Antibody Fv variants against a death domain-containing protein

The target is a death domain-containing protein with the sequence: MIRRIDWTQLINDILNSDRDISIRFIARKVGINKSSIVRLRTCESEPKYCTGEALIKLWRRKTNQPKANPPTLMRR

The starting antibody Fv, numbered sequentially along each chain, is: VH: QVQLQESGAELMKPGASVKLSCKTSGYIFTKYSIEWLKQRPGHGLEWVGEIDLKDGDWKYNEKFKGRATFTADTSSNMAYMQLSSLTTEDSAIYYCARLDHSEKRRRTYWGQGTSVTVSS VL: DIVMTQSPSSLSVSAGEKVTLSCKSSQSLFKSKKKMNRLAWYQQKPGQAPKLLIYGASNRQSGVPDRFTGSGSGTDFTLTISSVQAEDLAVYYCQNDLKVPITFGAGTKLELK

A model of the two together, with the target as the first chain:
């Protein structure tokens, strides 16, 4: 059973993987505006399916975890 | 000509919050980021985090578990770091430094440091 | 986190001597797309903020004397002072600038006899 994805942690993992990565970089790579990435990072929204897949693909690439499952919410 | 002037020493009690300031001059405030660093005797330098003043984007050291908050006032060229839920381990000198947005990521300009003492 | 290990922790030398300071990282600091090692060296004199000496492992910051040379790559880095001067009394730190959190070594204290 797939638990809910922790989009805040996923985006933070991408940002932490390389100090040169910005919110603008992530927004460009997944094809949405910066404010949408900020809302995902602060738990104010959840992504559409295609955006979520793009974020997971970016996360795997930037963290060098090609087969890992994304982080999931354990507790609040 | 570039100057970063930090606020004065702080004496705090455990559990309190402190807000440190970094006044900048001699350059375009929003062109660079401001980083914050902690230095304790015997523990060397520790990175607290940074704020990109153009976009308000931030990164932080998870050791602080969100206790550190970075803000800025572009009208007064002031950057701030607020550190909450203070413990004696937070006693340190805190520096602000200007971070170059170029790929070289240089920290050429530093404030003079603010001493924070947390004692019960 | 990338752990930065510096050696020695301190040393005493006479003016004019050559000094070599070691810095090792727990992970490679080489950024392949930029072909650069994301390693910096800082000098900190008593009562002062740190001063940038070397960035990109080997690039001397403007205004830093030629006697300071950074070298090394990957996980092993060296700061060399070819002829130590009296004003070089300080603690020297190396710093990971590749990944978050940004981390520093514990420092090497240079003392003059």
């Amino acid at each position: 059973m797939i638990r809910r994805i922790d989009w805040t942690q996923l985006i933070n993992d991408i940002l932490n993987s390389d100090r040169d990565i910005s919110i603008r970089f992530i927004a460009r790579k997944v094809g949405i505006n910066k404010s949408s990435i900020v809302r995902l990072r602060t738990c104010e929204s959840e992504p559409k399916y295609c955006t979520g897949e793009a974020l997971i693909k970016l996360w795997r690439r930037k963290t060098n975890q090609p087969k890992a499952n994304p982080p999931t919410l354990m507790r609040r | 000509q570039v100057q970063l002037q930090e606020s004065g020493a702080e004496l705090m009690k455990p559990g309190a919050s402190v807000k440190l300031s970094c006044k900048t001059s001699g350059y375009i405030f929003t062109k660079y980021s401001i980083e914050w660093l902690k230095q304790r005797p015997g523990h060397g330098l520790e990175w607290v985090g940074e704020i990109d003043l153009k976009d308000g984007d931030w990164k932080y050291n998870e050791k602080f578990k969100g206790r550190a908050t970075f803000t800025a006032d572009t009208s007064s060229n002031m950057a701030y770091m607020q550190l909450s839920s203070l413990t004696t381990e937070d006693s340190a000198i805190y520096y602000c430094a200007r971070l170059d947005h170029s790929e070289k990521r240089r920290r050429t300009y530093w404030g003079q440091g603010t001493s924070v003492t947390v004692s019960s | 986190d990338i752990v930065m290990t510096q050696s020695p922790s301190s040393l005493s030398v006479s003016a004019g001597e050559k000094v070599t300071l070691s810095c090792k990282s727990s992970q490679s600091l080489f950024k392949s797309k930029k072909k650069m090692n994301r390693l910096a060296w800082y000098q900190q004199k008593p009562g002062q903020a740190p001063k940038l000496l070397i960035y990109g492992a080997s690039n001397r910051q403007s205004g830093v004397p030629d006697r300071f040379t950074g070298s090394g790559s990957g996980t092993d880095f060296t700061l060399t002072i070819s002829s130590v001067q009296a004003e070089d009394l300080a603690v020297y730190y190396c710093q990971n600038d590749l990944k978050v959190p940004i981390t520093f070594g514990a420092g090497t204290k240079l003392e003059l006899k």

All structures and binding outcomes described here are computed predictions, not measurements.

The first mutant combines heavy-chain E50Q with light-chain K31Y, and predicted binding is reduced. In the starting design, heavy-chain E50 forms a salt bridge with target R19, while light-chain K31 pairs with target D18 and D20. The mutant cannot be placed reliably on the target, so its contacts are unknown. Lost charge pairing is a plausible cause, though either mutation could be responsible.

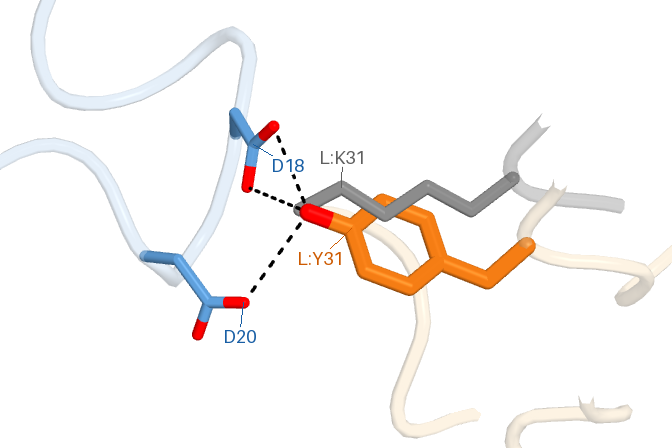
Light-chain K31Y near target D18 and D20, with the old side chain in gray, the new one in orange and target residues in blue. The close-ups each come from a single predicted structure, whose polar contacts are dashed; the description keeps to bonds found in a majority of the models.

Heavy-chain R105D with light-chain L98K is predicted to be neutral. Heavy-chain R105 pairs with target D20 but lies near the positive R19; aspartate exchanges that repulsion for one with D20. Light-chain K98 keeps the backbone hydrogen bond to target R19, which needs no particular side chain. A new salt bridge from light-chain K34 to target D20 may offset the losses, among them the bridge from heavy-chain D57 to target K34. The starting design remains the parent sequence.

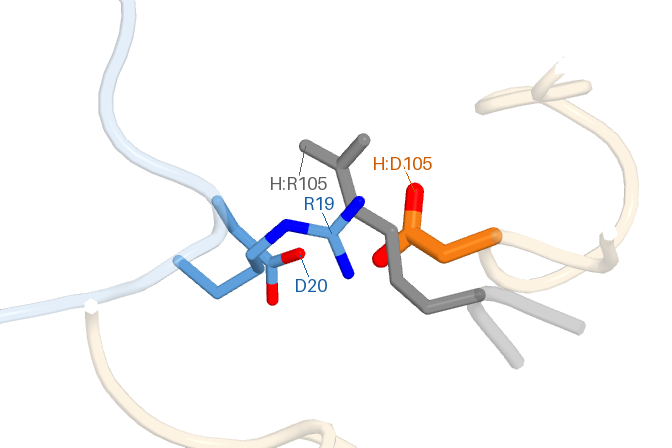
Heavy-chain R105D beside target R19 and D20.

With heavy-chain D57T and light-chain K31H, predicted binding is improved. Heavy-chain D57 rests against target I23 and pairs with target K34. Threonine gives up that salt bridge, but contacts both S22 and I23 and hydrogen-bonds to the I23 backbone. Nearby, heavy-chain D55 gains hydrogen bonds to target S22 and the R24 backbone. Light-chain H31 replaces the lysine's salt bridges with a hydrogen bond to target D18, while light-chain K34 takes up D20. A closer fit along target residues 22 to 24 may explain the gain, although neither mutation is tested alone. Both enter the parent sequence.

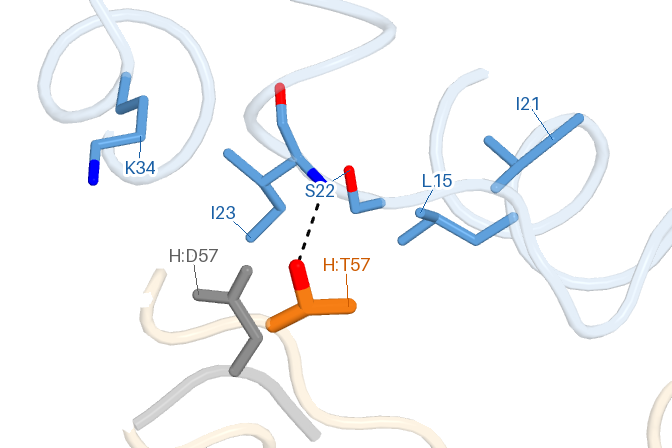
Heavy-chain D57T with target L15, I21, S22, I23 and K34.

Heavy-chain T57Y/W58M with light-chain K99Y is predicted to be strongly deleterious. In the parent sequence, heavy-chain T57 fits against target S22 and I23, and heavy-chain W58 lies on V38, R41 and T42, whereas light-chain K99 only grazes the target. No dependable model of the mutant complex emerges. Tyrosine may be too large for the threonine's site, but its effect cannot be separated from the other changes.

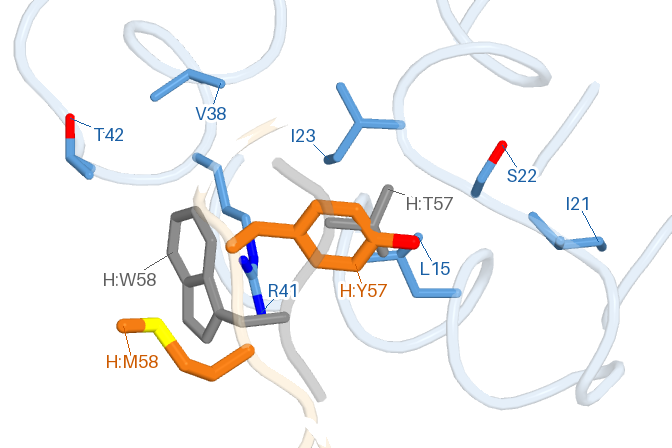
Heavy-chain T57Y/W58M among target residues including S22, I23, V38, R41 and T42.

For heavy-chain D55W/R107L, predicted binding is greatly reduced. Heavy-chain D55 hydrogen-bonds to target S22 and the R24 backbone, an acceptor role that a bulky tryptophan side chain cannot fill. Removing heavy-chain R107 should, if anything, relieve repulsion with target R19. This suggests position 55 as the cause, although the mutant's binding geometry is too uncertain to confirm it.

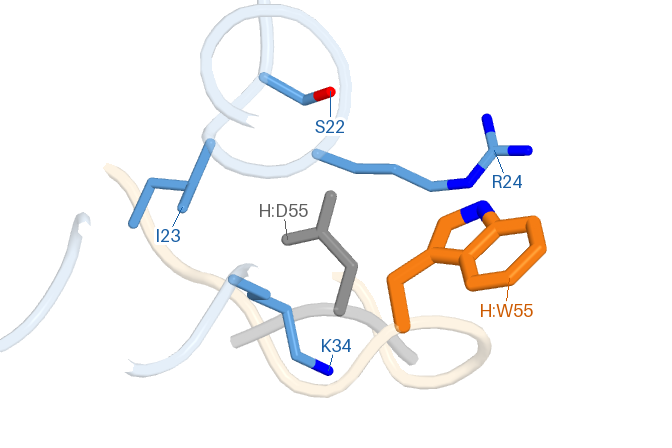
Heavy-chain D55W with target S22, I23, R24 and K34.

Pairing heavy-chain T57I with light-chain L98Q sharply reduces predicted binding. Isoleucine is branched like threonine and still touches target I23, but it has no hydroxyl, and the bond to the I23 backbone disappears. Heavy-chain D55 also loses its hydrogen bonds to target S22 and R24. Light-chain Q98 makes only glancing contact and no longer bonds to the backbone of target R19. Both loops appear to loosen, so either mutation may contribute.

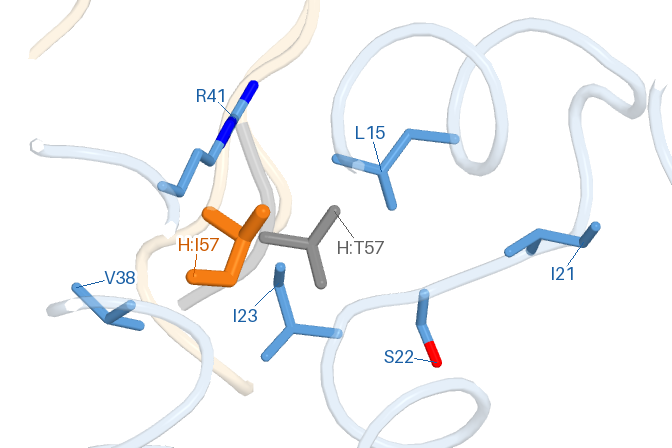
Heavy-chain T57I among target residues including L15, I21, S22 and I23.

The heavy-chain mutant W58I/H101K/E103Y is predicted to be beneficial. I58 gives up the tryptophan's packing yet keeps the backbone hydrogen bond to target R41, suggesting that the large ring is dispensable. Heavy-chain K101 reaches the backbone of target R19, where histidine had no lasting contact, and position 103 has no stable partner before or after. Heavy-chain R106 takes over the salt bridge to target D20 from R105, whose repulsion with target R19 disappears. The gain may reflect this rearranged CDR-H3 loop, and all three mutations are carried forward.

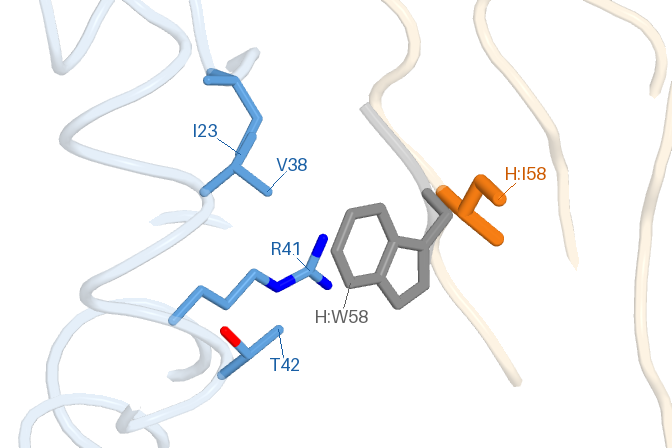
Heavy-chain W58I with target I23, V38, R41 and T42.

Heavy-chain D55N/K59Y is predicted to be highly deleterious. Heavy-chain K59 donates hydrogen bonds to the target backbone at L15, D18, R19 and I21. Such a cluster of carbonyls suits a flexible side chain with a positive tip, which tyrosine lacks. Asparagine also removes the charge with which heavy-chain D55 faces target S22, I23 and R24. Either loss could matter, and the mutant yields no reliable bound structure to distinguish them.

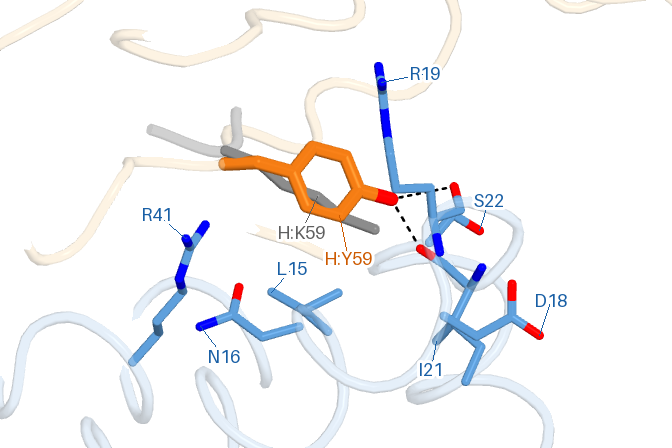
Heavy-chain K59Y among target residues including L15, D18, R19 and I21.

When heavy-chain I34M accompanies light-chain K34Y, predicted binding is greatly reduced. Light-chain Y34 lies against target D20 but cannot replace the lysine's salt bridge. Heavy-chain R106 cedes D20 to R105, and heavy-chain K101 loses its bond to target R19. Heavy-chain position 34 has no persistent target contact in either form, so any effect there is probably indirect. The disturbance of CDR-H3 may matter as much as the missing light-chain charge.

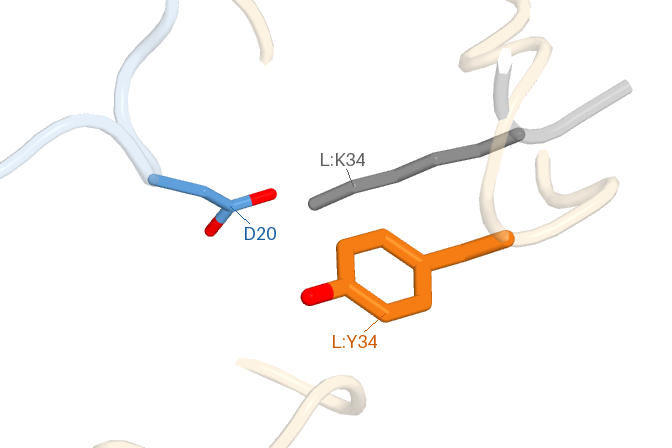
Light-chain K34Y beside target D20.

Heavy-chain K101H/R107T improves predicted binding. The restored histidine gives up the lysine's bond to the target R19 backbone, but now sits against R19 and D20 and hydrogen-bonds to D20. Heavy-chain position 107 has no stable target contact before or after, although removing a positive charge may help the loop settle near target R19. The salt bridge from light-chain K34 to target D20 is lost, so it appears dispensable in this setting. This mutant becomes the parent sequence.

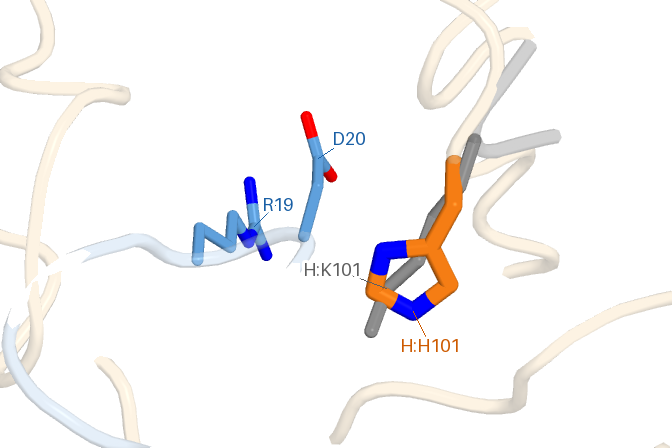
Heavy-chain K101H beside target R19 and D20.

The combination of heavy-chain R106H and light-chain I102Y is predicted to be strongly deleterious. Histidine, shorter and mostly uncharged, loses the arginine's salt bridge to target D20, and heavy-chain H101 also lets go of D20. Light-chain Y102 still contacts target R19, as isoleucine does, but heavy-chain E50 no longer packs against that arginine. Weaker pairing with D20 and crowding around R19 are both plausible causes.

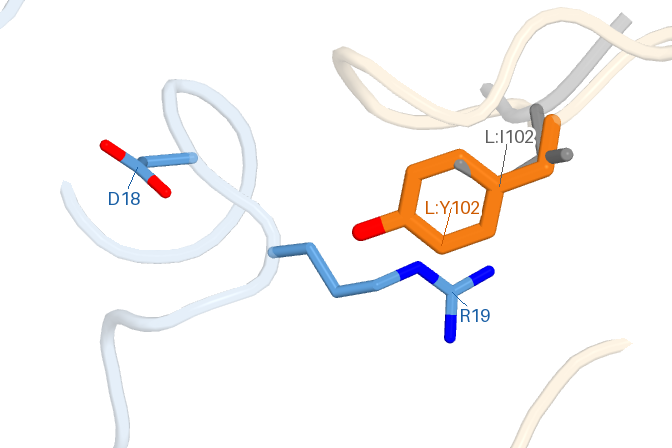
Light-chain I102Y beside target D18 and R19.

With heavy-chain I58Y and light-chain I102W, predicted binding is markedly reduced. Heavy-chain Y58 retains the backbone bond to target R41 and adds packing there, which offers no obvious reason for the decline. Light-chain W102 touches target R19, but heavy-chain E50 loses its packing with R19, heavy-chain H101 its packing with D20, and heavy-chain D55 its bond to S22. The large indole may displace R19, though the mutations are not separated.

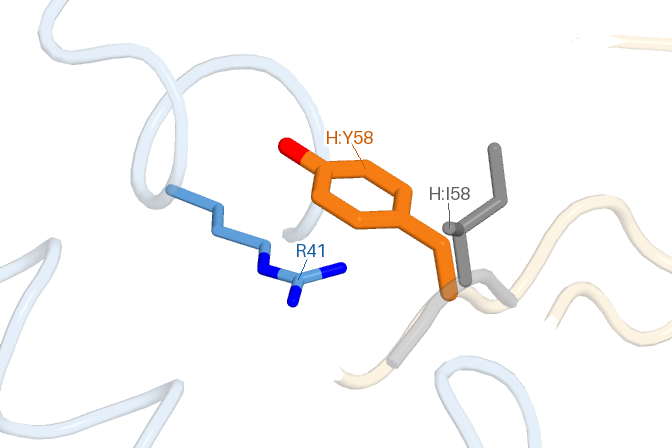
Heavy-chain I58Y beside target R41.

Heavy-chain R106K together with light-chain I102R is predicted to be highly deleterious. Lysine preserves the charge at heavy-chain position 106 but not the salt bridge to target D20, suggesting that arginine's reach or shape matters. Light-chain R102 puts a positive charge beside target R19, which loses its salt bridge to heavy-chain E35 and its packing with heavy-chain E50 and H101. Repulsion probably unsettles this acidic pocket.

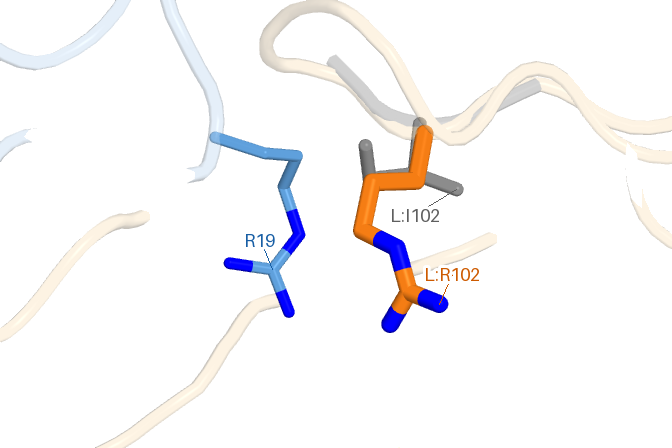
Light-chain I102R beside target R19.

In the light-chain mutant R38K/I102Y, predicted binding is greatly reduced. Light-chain R38 forms a salt bridge with target D20, which the shorter lysine scarcely reaches. Light-chain Y102 gains a hydrogen bond to the target R19 backbone, yet heavy-chain E50 and H101 lose their packing against R19. Every larger replacement for light-chain I102 coincides with loss of that E50 contact, which suggests limited room, although each comes with another mutation.

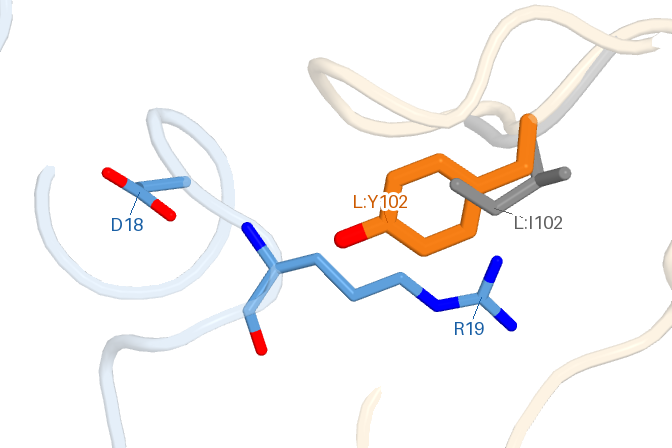
Light-chain I102Y, from the R38K/I102Y mutant, with target D18 and R19.

Heavy-chain K31E/H101K with light-chain K99R leaves predicted binding essentially unchanged. Heavy-chain position 31 makes no lasting contact with either charge, and light-chain R99 rests on target S17 as lysine does. Heavy-chain K101 trades the histidine's hydrogen bond to target D20 for one to the R19 backbone, while light-chain K34 regains its salt bridge to D20. These exchanges appear to balance, and the parent sequence is retained.

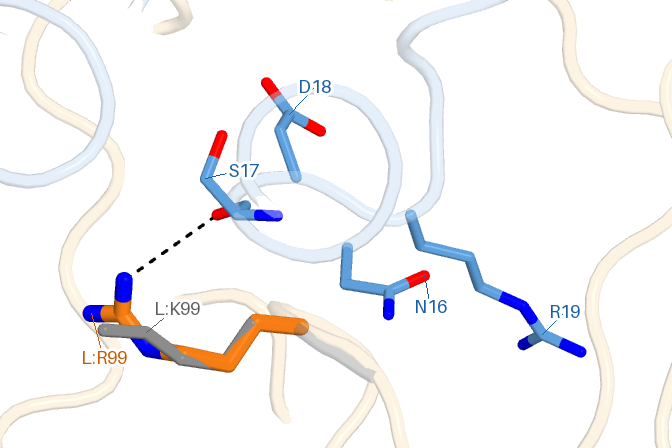
Light-chain K99R with target N16, S17, D18 and R19.

The best design overall carries heavy-chain D57T/W58I/E103Y/R107T and light-chain K31H. Its predicted binding is greatly improved over the start, and its interface is modelled with confidence.

Its sequence is: VH: QVQLQESGAELMKPGASVKLSCKTSGYIFTKYSIEWLKQRPGHGLEWVGEIDLKDGTIKYNEKFKGRATFTADTSSNMAYMQLSSLTTEDSAIYYCARLDHSYKRRTTYWGQGTSVTVSS VL: DIVMTQSPSSLSVSAGEKVTLSCKSSQSLFHSKKKMNRLAWYQQKPGQAPKLLIYGASNRQSGVPDRFTGSGSGTDFTLTISSVQAEDLAVYYCQNDLKVPITFGAGTKLELK

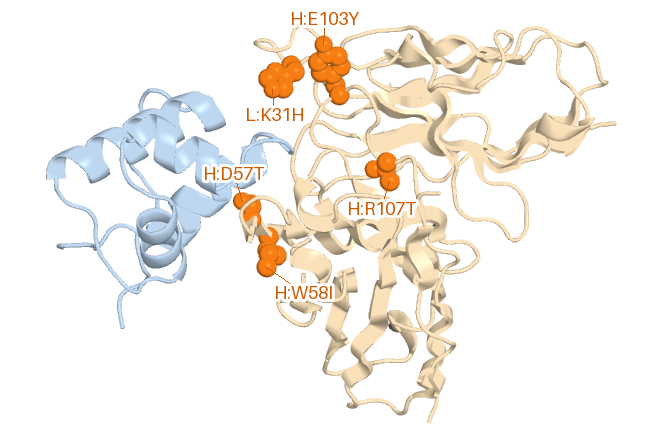
The whole final complex, with the target in pale blue, the binder in pale orange and side chains that differ from the start as orange spheres.

The predictions favor a binder built around the target loop from D18 to S22. Target R19 is held by acidic side chains at heavy-chain E35 and E50 and light-chain D97, with aliphatic packing from heavy-chain L99 and light-chain I102. Target D20 is met by arginines at light-chain 38 and heavy-chain 106, and target D18 by a hydrogen bond from light-chain H31. Heavy-chain position 101 appears to accept histidine or lysine.

Bonds to the target backbone carry much of the remaining interface. Here the predictions favor lysine at heavy-chain 59 for the carbonyl cluster, and aspartate at heavy-chain 55 with a small, hydroxyl-bearing threonine at 57 for target S22 to R24. Heavy-chain 58 and light-chain 98 bond through their own backbones and tolerate some substitutions.

Because the mutations come in groups, the cautions remain inferences. Predicted binding is best preserved by avoiding aromatic or positive residues at light-chain 102, bulky or nonpolar replacements at heavy-chain 55, 57 and 59, shorter substitutes for the arginines at light-chain 38 and heavy-chain 106, and loss of negative charge around target R19.